# Editing an antibody Fv against an Actinomycetota regulatory protein

The target is a regulatory protein from Actinomycetota: MRLPIETSNLTFIVVAPPQPVLDFDSKQPRVDANGQPIFTFGVVALGSEGADIINVKVSTEPKGLVLGGQVKVAGLVATTWAMGDRNGVSFRAERVEVLSGPATKAPVAA

The starting Fv (chains numbered sequentially, with H: marking heavy, L: light and no prefix the target): VH: QITLKESGPTLVKPTQTLTLTCTVSGFSLTGHDVNWIRQPPGKALEWLGVIWAGGSTDYNAAFMSRLTITKDNSKNQVVLTMNNMDPVDTATYYCARGIELDYIFSFQYWGQGTLVTVSS VL: DIQMTQSPSSLSASVGDRVTITCKASQDIEGRLAWYQQKPGKAPKLLIYDARYRHTGVPDRFSGSGYGTDFTFTISSLQPEDIATYFCQQSYELPFTFGQGTKLEIK

Here is the predicted structure of the unmutated complex.
């Protein structure tokens, strides 16, 4: 079942930088219908009810995604699936944008 | 390199039991599912069933009364047994493995197939 | 069971032509459809998965589109080596089912 995710009340923090999705045998990047390589990255999704860690696929290498950086995830869709005794949820987005880098500022000192 | 290869008799008489073995290489049967699919001459492919990595099975209801799929993980073998063969069961039989991606159950790897003729 | 109806059943075209094949599912299968190429005496070869994703190593002249019940497979510029039978497969639910195939020939 394809479930669009409402993201207006969610904050996304990068916990795994983007890596190409590779074909198991050839180790070549998998591509979409337009020949764009598919990437996966990890985020924690922070909401009012807590946090979830998800891996998200996107069809173009996202730039500037670093650990601890905040991002906007546009067009996020969860796909639930079940086949025999197997099941899972996969996540895909149309676009990801960098909002900020990790907070690295030292405390304000004398 | 990932390979699958079907082996067994190519000629079976009506009412006999067909036994085909799929020998796999380049992957573990404990981590991957193996499907059996057949193609009657000049006709569409028919999915017969699957043995999942954990050992459970699902069968096409059209065949399930006479179909059994088993495996031996240590021998890298998946075995199809089909009872009460009939001339309409004449087909090329394939074993196949899916793509390594979540909900995608498309068949990336196929054996070369073996033609089984059922003649009276 | 989900029925997959493919059209046309056969087709002749010239090298360089754009070729279009359609597949219709008897119910909504989302995007869970694959396209295969099969040459005589050979096992099928996966070309497109999840309706629109080209499998690794497949030339970019092959593409797919569609969602729900109506799906399209396209060869943008037909090559001599593309002589084959093409067919779709739904993977939305068991039993997995296949289209009847489209036999493609070159004039």
């Amino acid at each position: 079942m394809r479930l669009p995710i409402e993201t207006s009340n969610l904050t996304f923090i990068v916990v795994a930088p983007p890596q190409p999705v590779l074909d198991f045998d050839s180790k070549q990047p998998r591509v979409d219908a337009n020949g764009q390589p598919i990437f996966t990255f990890g985020v924690v999704a922070l909401g009012s009810e807590g946090a979830d860690i998800i891996n998200v696929k996107v069809s173009t290498e996202p730039k500037g995604l670093v650990l601890g950086g905040q991002v906007k995830v546009a067009g996020l869709v969860a796909t639930t699936w079940a086949m025999g005794d197997r099941n899972g949820v996969s996540f895909r987005a149309e676009r990801v944008e960098v909002l900020s880098g990790p907070a690295t500022k030292a405390p304000v000192a004398a | 390199q990932i390979t699958l290869k079907e082996s067994g008799p190519t000629l079976v008489k009506p009412t006999q039991t067909l036994t085909l073995t799929c020998t796999v290489s380049g992957f573990s049967l404990t981590g991957h599912d193996v499907n059996w699919i057949r193609q009657p001459p000049g006709k569409a492919l028919e999915w017969l069933g699957v043995i999942w990595a954990g050992g459970s099975t699902d069968y096409n209801a059209a065949f399930m009364s006479r179909l059994t799929i088993t495996k031996d993980n240590s021998k890298n073998q998946v075995v199809l047994t089909m009872n009460n063969m009939d001339p309409v069961d004449t087909a090329t039989y394939y074993c196949a493995r899916g793509i390594e991606l979540d909900y995608i159950f498309s068949f990336q790897y196929w054996g070369q197939g073996t033609l089984v003729t059922v003649s009276s | 069971d989900i029925q997959m109806t493919q059209s046309p059943s056969s087709l002749s075209a010239s090298v360089g032509d754009r070729v279009t094949i359609t597949c219709k599912a008897s119910q909504d299968i989302e995007g869970r459809l694959a396209w295969y190429q099969q040459k005589p005496g050979k096992a099928p070869k996966l070309l497109i998965y999840d309706a629109r994703y080209r499998h690794t190593g497949v030339p970019d002249r092959f593409s797919g589109s569609g969602y729900g019940t109506d799906f399209t497979f396209t060869i943008s510029s037909l090559q001599p080596e593309d002589i084959a039978t093409y067919f779709c497969q739904q993977s939305y639910e068991l039993p997995f089912t296949f289209g009847q195939g489209t036999k493609l020939e070159i004039k």

All structures and outcomes here are computed from models of the binding interface, not measured.

## The rim of the site

What happens with L:E30F, which trades a glutamate in CDR-L1 for an aromatic ring? L:E30 only grazes the target's M1 and R2. Predicted affinity decreases, so the starting design remains the incumbent, the best design so far. The phenylalanine finds no lasting contact, and an acid probably suits the neighbourhood of R2 better.

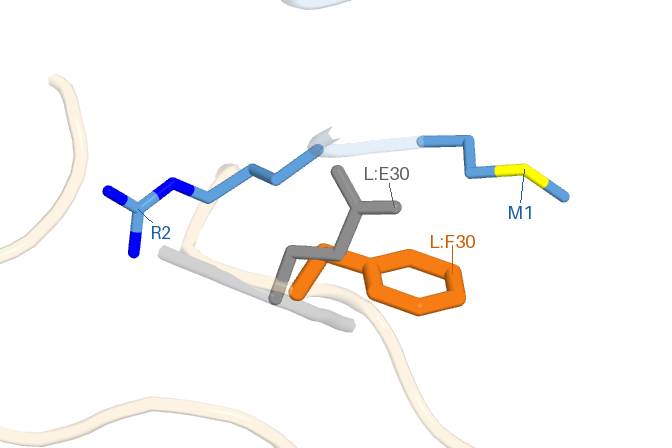
L:E30F near M1 and R2, with the old side chain gray, the new one orange and target residues blue. The close-ups each come from a single predicted structure, whose polar contacts are dashed; a bond that most other predictions lack is treated as absent in the text.

How does the charge reversal H:E100K fare in CDR-H3? The glutamate brushes F24 and R30. This edit is expected to help, and the variant becomes the incumbent. The lysine rests against F24, H:I2 shifts from F24 to D25, and H:R97 gains a salt bridge to D25, although L:R52 loses its backbone hydrogen bond to A33. Lysine plausibly fits because its long chain can lie on the ring while its charge complements the acidic D23 and D25.

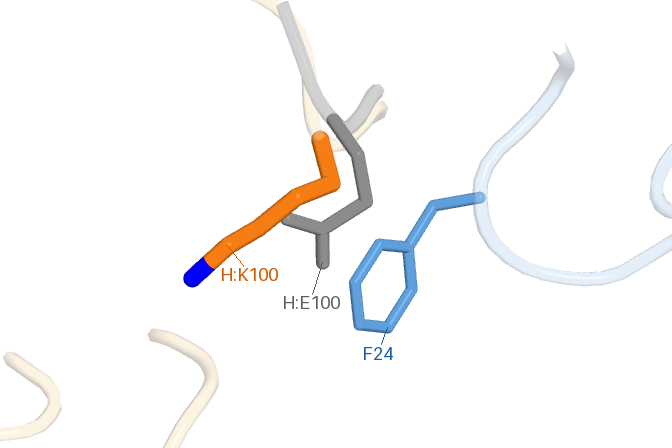
H:E100K beside the target's F24.

## Around the target loop from D23 to G35

What about L:R52E together with L:T56V? In CDR-L2, the arginine lies against A33 and the threonine against Q28. Predicted affinity increases, and both edits are carried forward. The glutamate keeps A33, while the valine touches D23 as well as Q28. The added packing may matter, as may removing a positive charge that sits near R92 in the starting design.

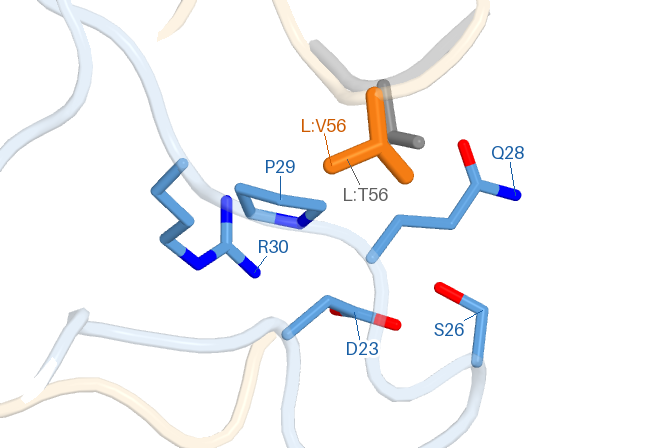
L:T56V among D23, S26, Q28, P29 and R30.

What follows from H:D102Q with L:R54W? H:D102 forms a salt bridge with K57 and a hydrogen bond with S90, while L:R54 skims A33 and G35. The pair is expected to hurt. The glutamine settles against W81, and the tryptophan covers V31, A33 and G35. This new packing apparently fails to repay the loss of the polar bonds or of the arginine.

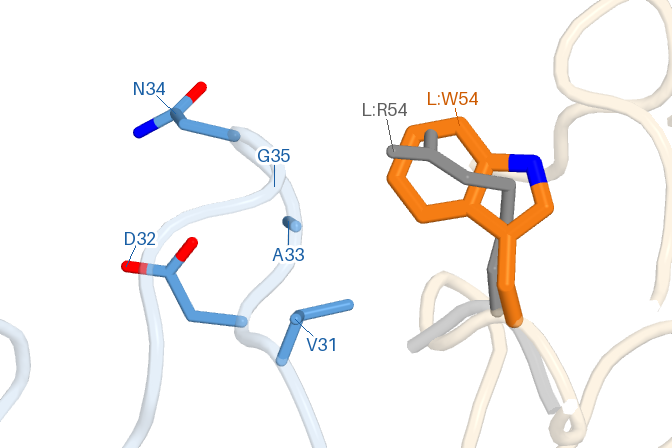
L:R54W along the target stretch from V31 to G35.

How do H:K100S and L:Y49Q compare with the incumbent? H:K100 contacts F24, and the framework residue L:Y49 both lies against R30 and hydrogen-bonds to it. Predicted affinity decreases sharply. The serine still meets F24, but the glutamine hardly reaches R30, and H:Q108 loses its hydrogen bond to D23. A looser hold on R30 is a likely cause, though the lysine's charge may also be missed.

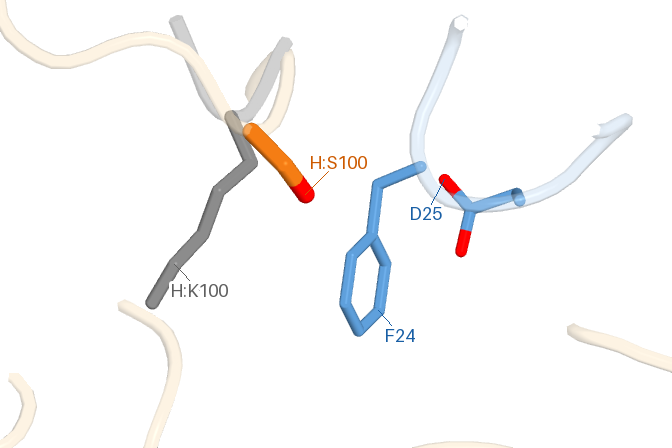
H:K100S next to F24 and D25.

What if L:Y49F is paired with H:D33S? L:Y49 holds R30, and H:D33 in CDR-H1 makes a salt bridge with R86. These edits are expected to hurt. The serine has no stable partner and the phenylalanine only brushes R30, although H:W52 picks up R86 and H:I99 picks up R30. The tyrosine's hydroxyl may be what keeps R30 against the ring, but the lost salt bridge could contribute.

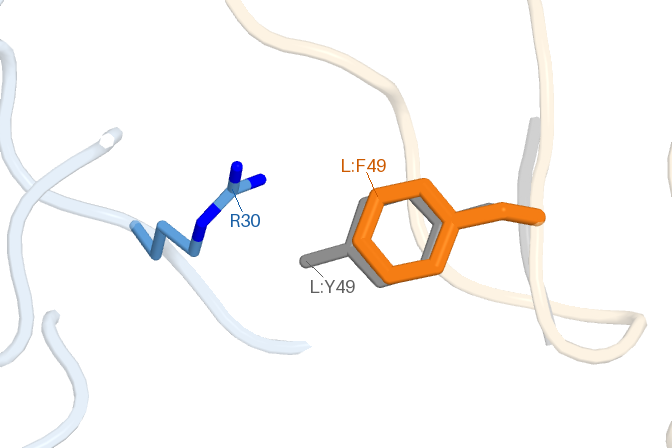
L:Y49F beside the target's R30.

What comes of L:R32F with the reversion L:V56T? L:R32 hydrogen-bonds to the backbone of T80, and L:V56 sits against D23 and Q28. The result is a decrease in predicted affinity. The phenylalanine leans on T79, while the threonine keeps Q28 and hydrogen-bonds to D23. A phenyl ring cannot replace the bond to T80, which may explain the loss, and valine may also fit its site better.

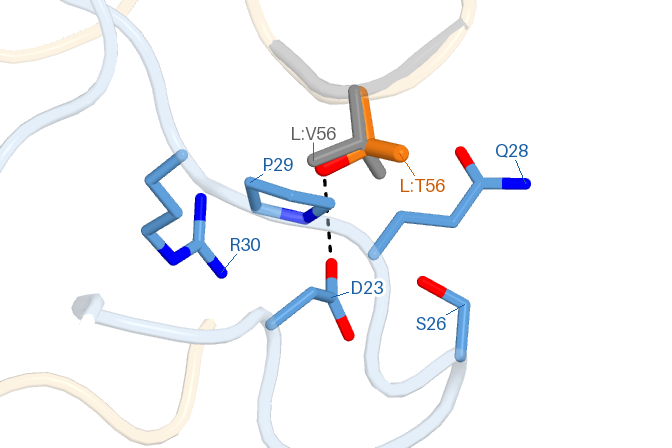
L:V56T with D23, S26, Q28, P29 and R30.

## The D32 and I38 patch and the M83 region

Where do H:L101V and L:Y53W lead? H:L101 touches R30, and L:Y53 nestles against D32, I38 and R92. This variant is expected to hurt considerably. The valine retains R30, but the tryptophan exchanges I38 for V31. Elsewhere, H:D102 loses its bridge to K57, H:Q108 its bond to D23 and L:V56 its packing with Q28, while H:K100 approaches the like-charged R86. Such scattered changes suggest a shifted fit, perhaps forced by the larger ring.

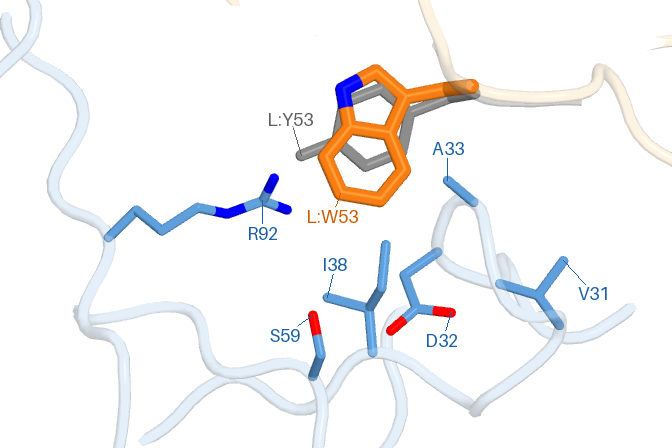
L:Y53W amid V31, D32, A33, I38, S59 and R92.

What is the effect of H:F105Y with L:Y53R? H:F105 contacts W81, M83 and R86, while L:Y53 covers D32, I38 and R92. Predicted affinity decreases. The new tyrosine keeps only M83, and H:L101 slips off R30. The arginine still meets D32 and I38 but brings its charge near R92. Repulsion there is a plausible cost, as is a hydroxyl beside the nonpolar W81 and M83.

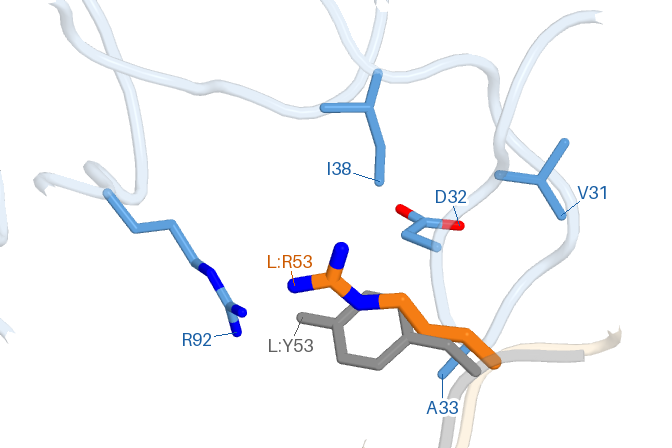
L:Y53R with V31, D32, A33, I38 and R92.

How does the design respond to H:D33Q and L:Y92M? H:D33 pairs with R86, and L:Y92 has only a glancing contact with M83. Predicted affinity is about unchanged, and the incumbent stays. The methionine is equally peripheral, and the glutamine makes no lasting contact. H:W52 moves from G84 to R86, H:H32 gains F24 and H:I99 gains R30, while H:S56 loses its bond to D85. The R86 salt bridge seems replaceable, possibly because other packing compensates.

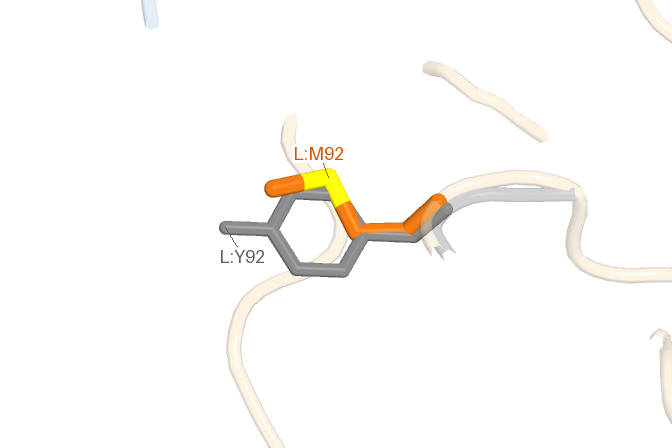
L:Y92M, with no target residue close enough to be drawn.

What do H:D58L and L:Y53V do together? H:D58 in CDR-H2 just reaches G84, whereas L:Y53 spans D32, I38 and R92. A large decrease in predicted affinity follows. The leucine takes over G84 from H:W52, but the valine merely skims V31, D32 and A33. H:Q108 also loses its bond to D23, and L:V56 its packing with Q28. Valine is probably too short for this patch, although removing the aspartate may matter too.

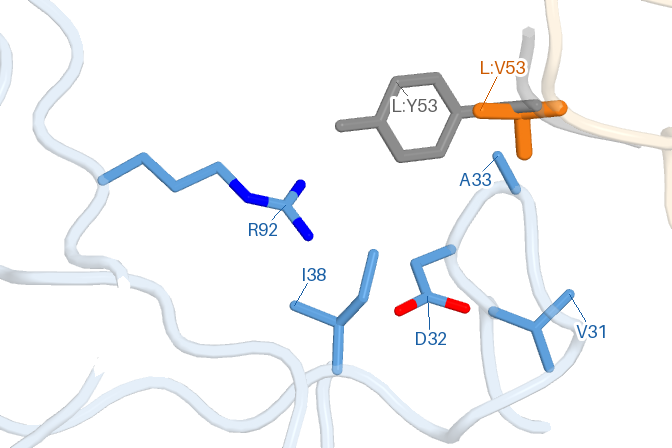
L:Y53V near V31, D32, A33, I38 and R92.

And if L:Y53R comes with H:W52F? H:W52 lies on M83 and G84, and L:Y53 on D32, I38 and R92. The combination is expected to hurt. The phenylalanine touches G84 and R86 but gives up M83, and the arginine keeps only its packing with I38. Its charge again sits close to R92, which supports repulsion as a reason, though neither variant tests the arginine alone.

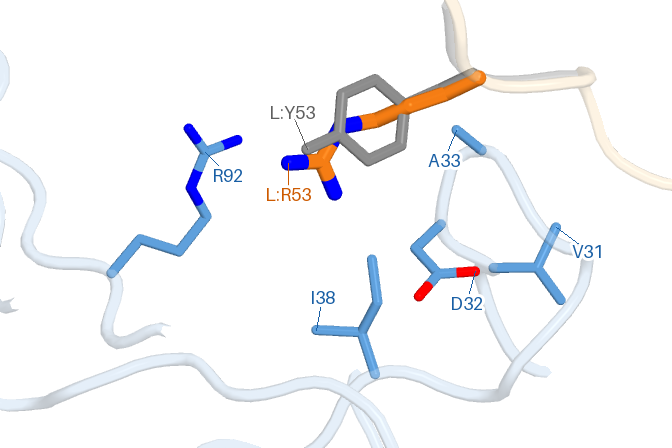
L:Y53R among V31, D32, A33, I38 and R92.

What happens when two tyrosines turn basic, in L:Y49R and L:Y53K? L:Y49 engages R30, and L:Y53 engages D32, I38 and R92. Predicted affinity decreases steeply. The complex cannot be modelled with confidence, so the new contacts are unknown. One possibility is that positive charges facing R30 and R92 compound the loss of both rings.

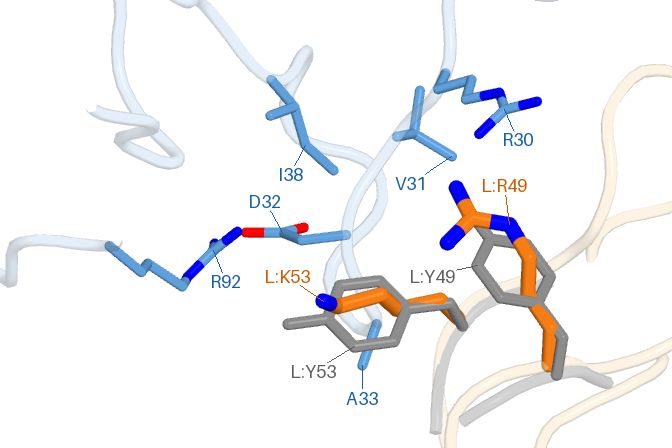
L:Y49R and L:Y53K with R30, V31, D32, A33, I38 and R92.

How about L:S91F with L:F96M in CDR-L3? L:S91 grazes M83, and L:F96 presses against it. The pair is expected neither to help nor to hurt, and is not kept. The new phenylalanine remains marginal and the methionine preserves the M83 contact, while H:W52 gains R86 and H:I99 gains R30. M83 appears to accept either nonpolar partner at L:96.

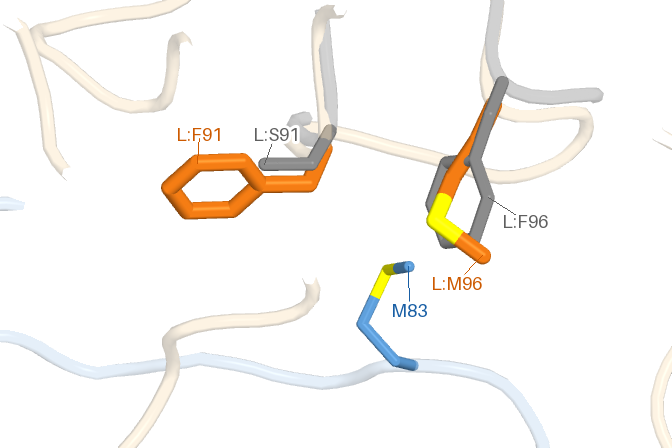
L:S91F and L:F96M beside M83.

## Near D23 and R30, and along T79 to S90

What results from the neighbouring edits L:H55W and L:V56Q? L:H55 lightly touches D23 and R30, and L:V56 rests on D23 and Q28. Together they are expected to hurt. The tryptophan makes no firmer contact, while the glutamine keeps D23 and trades Q28 for a hydrogen bond to S26. H:Y109 gains a hydrogen bond to D25, but H:Q108 loses its own to D23. The extra bulk may disturb this loop's seating.

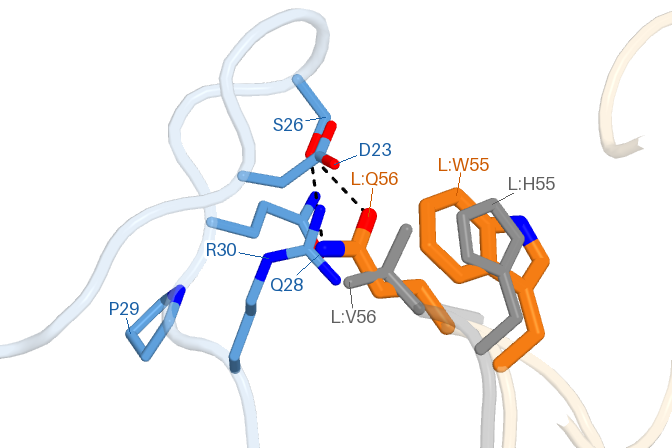
L:H55W and L:V56Q by D23, S26, Q28, P29 and R30.

How does H:D58S fare alongside L:H55L? Both original residues make only faint contacts, H:D58 with G84 and L:H55 with D23 and R30. Predicted affinity decreases greatly. The serine still grazes G84, and the leucine has no steady partner. Again H:Y109 bonds to D25 as H:Q108 releases D23. A nonpolar side chain may suit these charged surroundings poorly, but the contacts do not explain so large a loss.

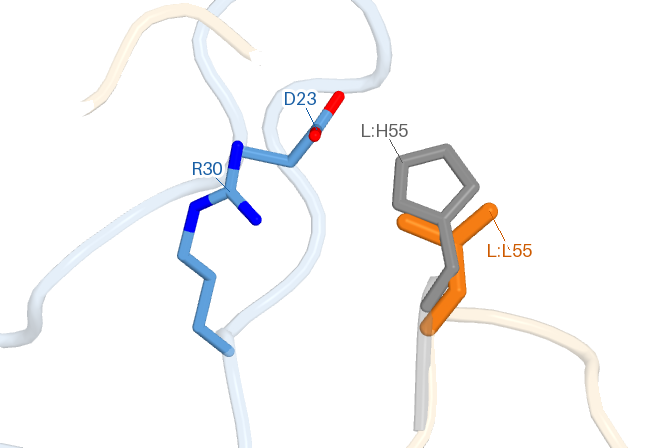
L:H55L near D23 and R30.

What of H:S56R combined with H:R97K? H:S56 hydrogen-bonds to D85, and H:R97 forms a salt bridge with D25. The variant is expected to hurt. The new arginine lies along D85 and makes a salt bridge with it, but the lysine loses hold of D25. The bridge gained may be worth less than the one lost, which seems to need arginine's reach and broad charged tip.

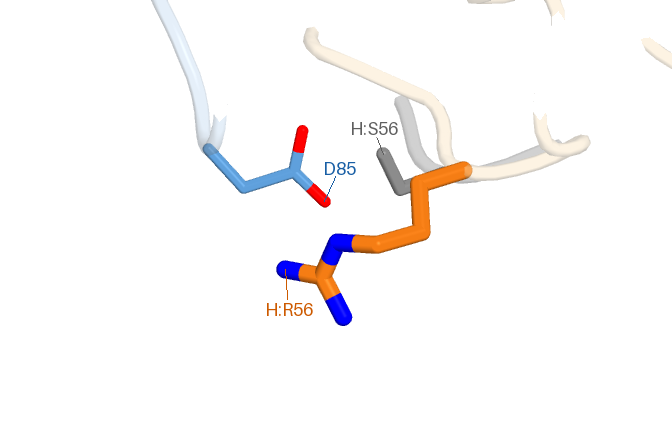
H:S56R beside the target's D85.

What happens with H:Y103M and L:H55E? H:Y103 lies across T79, W81 and S90, while L:H55 only brushes D23 and R30. Predicted affinity increases, and both edits join the incumbent. The glutamate forms a salt bridge with R30, and the methionine keeps T79 and W81. H:H32 gains F24, and H:D102 moves onto W81, giving up its bonds to K57 and S90. The new charge pair is a plausible driver, but its effect cannot be separated from the methionine's.

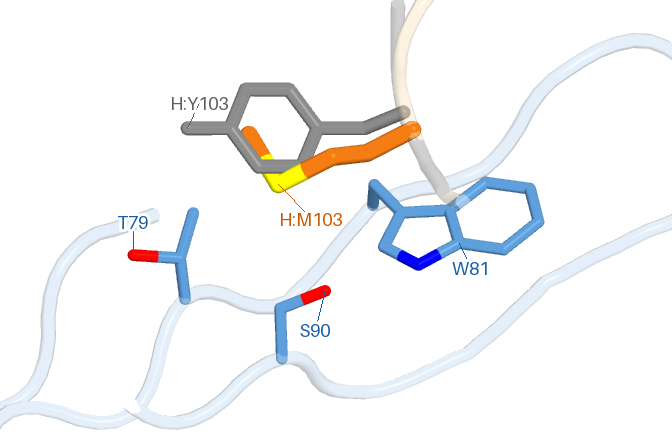
H:Y103M with T79, W81 and S90.

## The whole interface

The best design overall carries H:E100K, H:Y103M, L:R52E, L:H55E and L:T56V. Its predicted affinity is far higher than the starting design's, and its interface is modelled with confidence.

Its sequence is: VH: QITLKESGPTLVKPTQTLTLTCTVSGFSLTGHDVNWIRQPPGKALEWLGVIWAGGSTDYNAAFMSRLTITKDNSKNQVVLTMNNMDPVDTATYYCARGIKLDMIFSFQYWGQGTLVTVSS VL: DIQMTQSPSSLSASVGDRVTITCKASQDIEGRLAWYQQKPGKAPKLLIYDAEYREVGVPDRFSGSGYGTDFTFTISSLQPEDIATYFCQQSYELPFTFGQGTKLEIK

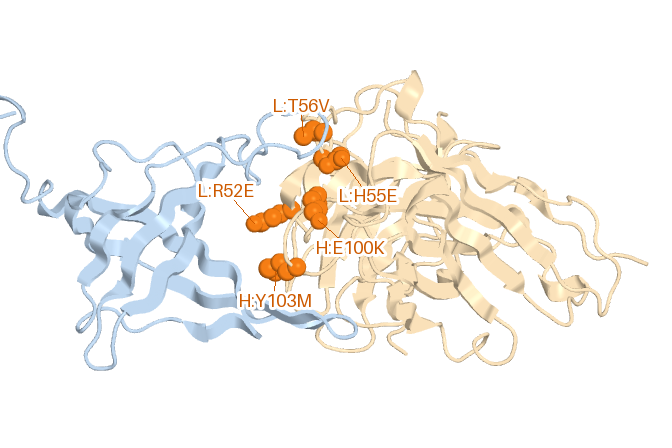
The final complex, with the target pale blue, the binder pale orange and side chains that differ from the start as orange spheres.

Along the target loop from D23 to R30, the predictions favor matched charges backed by close packing. R30 is held by tyrosine at L:49, glutamate at L:55 and leucine at H:101. Arginine at H:97 pairs with D25, and a compact valine at L:56 fits against D23, Q28 and R30. Lysine at H:100, lying on F24, is the only gain traced to a single edit, and most other preferences are inferred from pairs.

On the remaining surfaces, the models favor tyrosine at L:53 against D32 and I38, and aromatic or nonpolar side chains at H:52, H:103, H:105 and L:96 around T79, W81 and M83. At the rim, the preferred design has arginine at L:32 bonding to the T80 backbone, glutamate at L:30 bonding to the M1 backbone, and glutamate at L:52 beside A33.

The predictions argue against replacing L:Y49 or L:Y53, placing positive charge next to R92, or adding large rings at lightly touching positions merely to fill space. They also favor preserving the hydrogen bond from H:Q108 to D23, since predicted affinity decreases in every variant seen to lose it. The salt bridges to K57 and R86 appear easier to give up.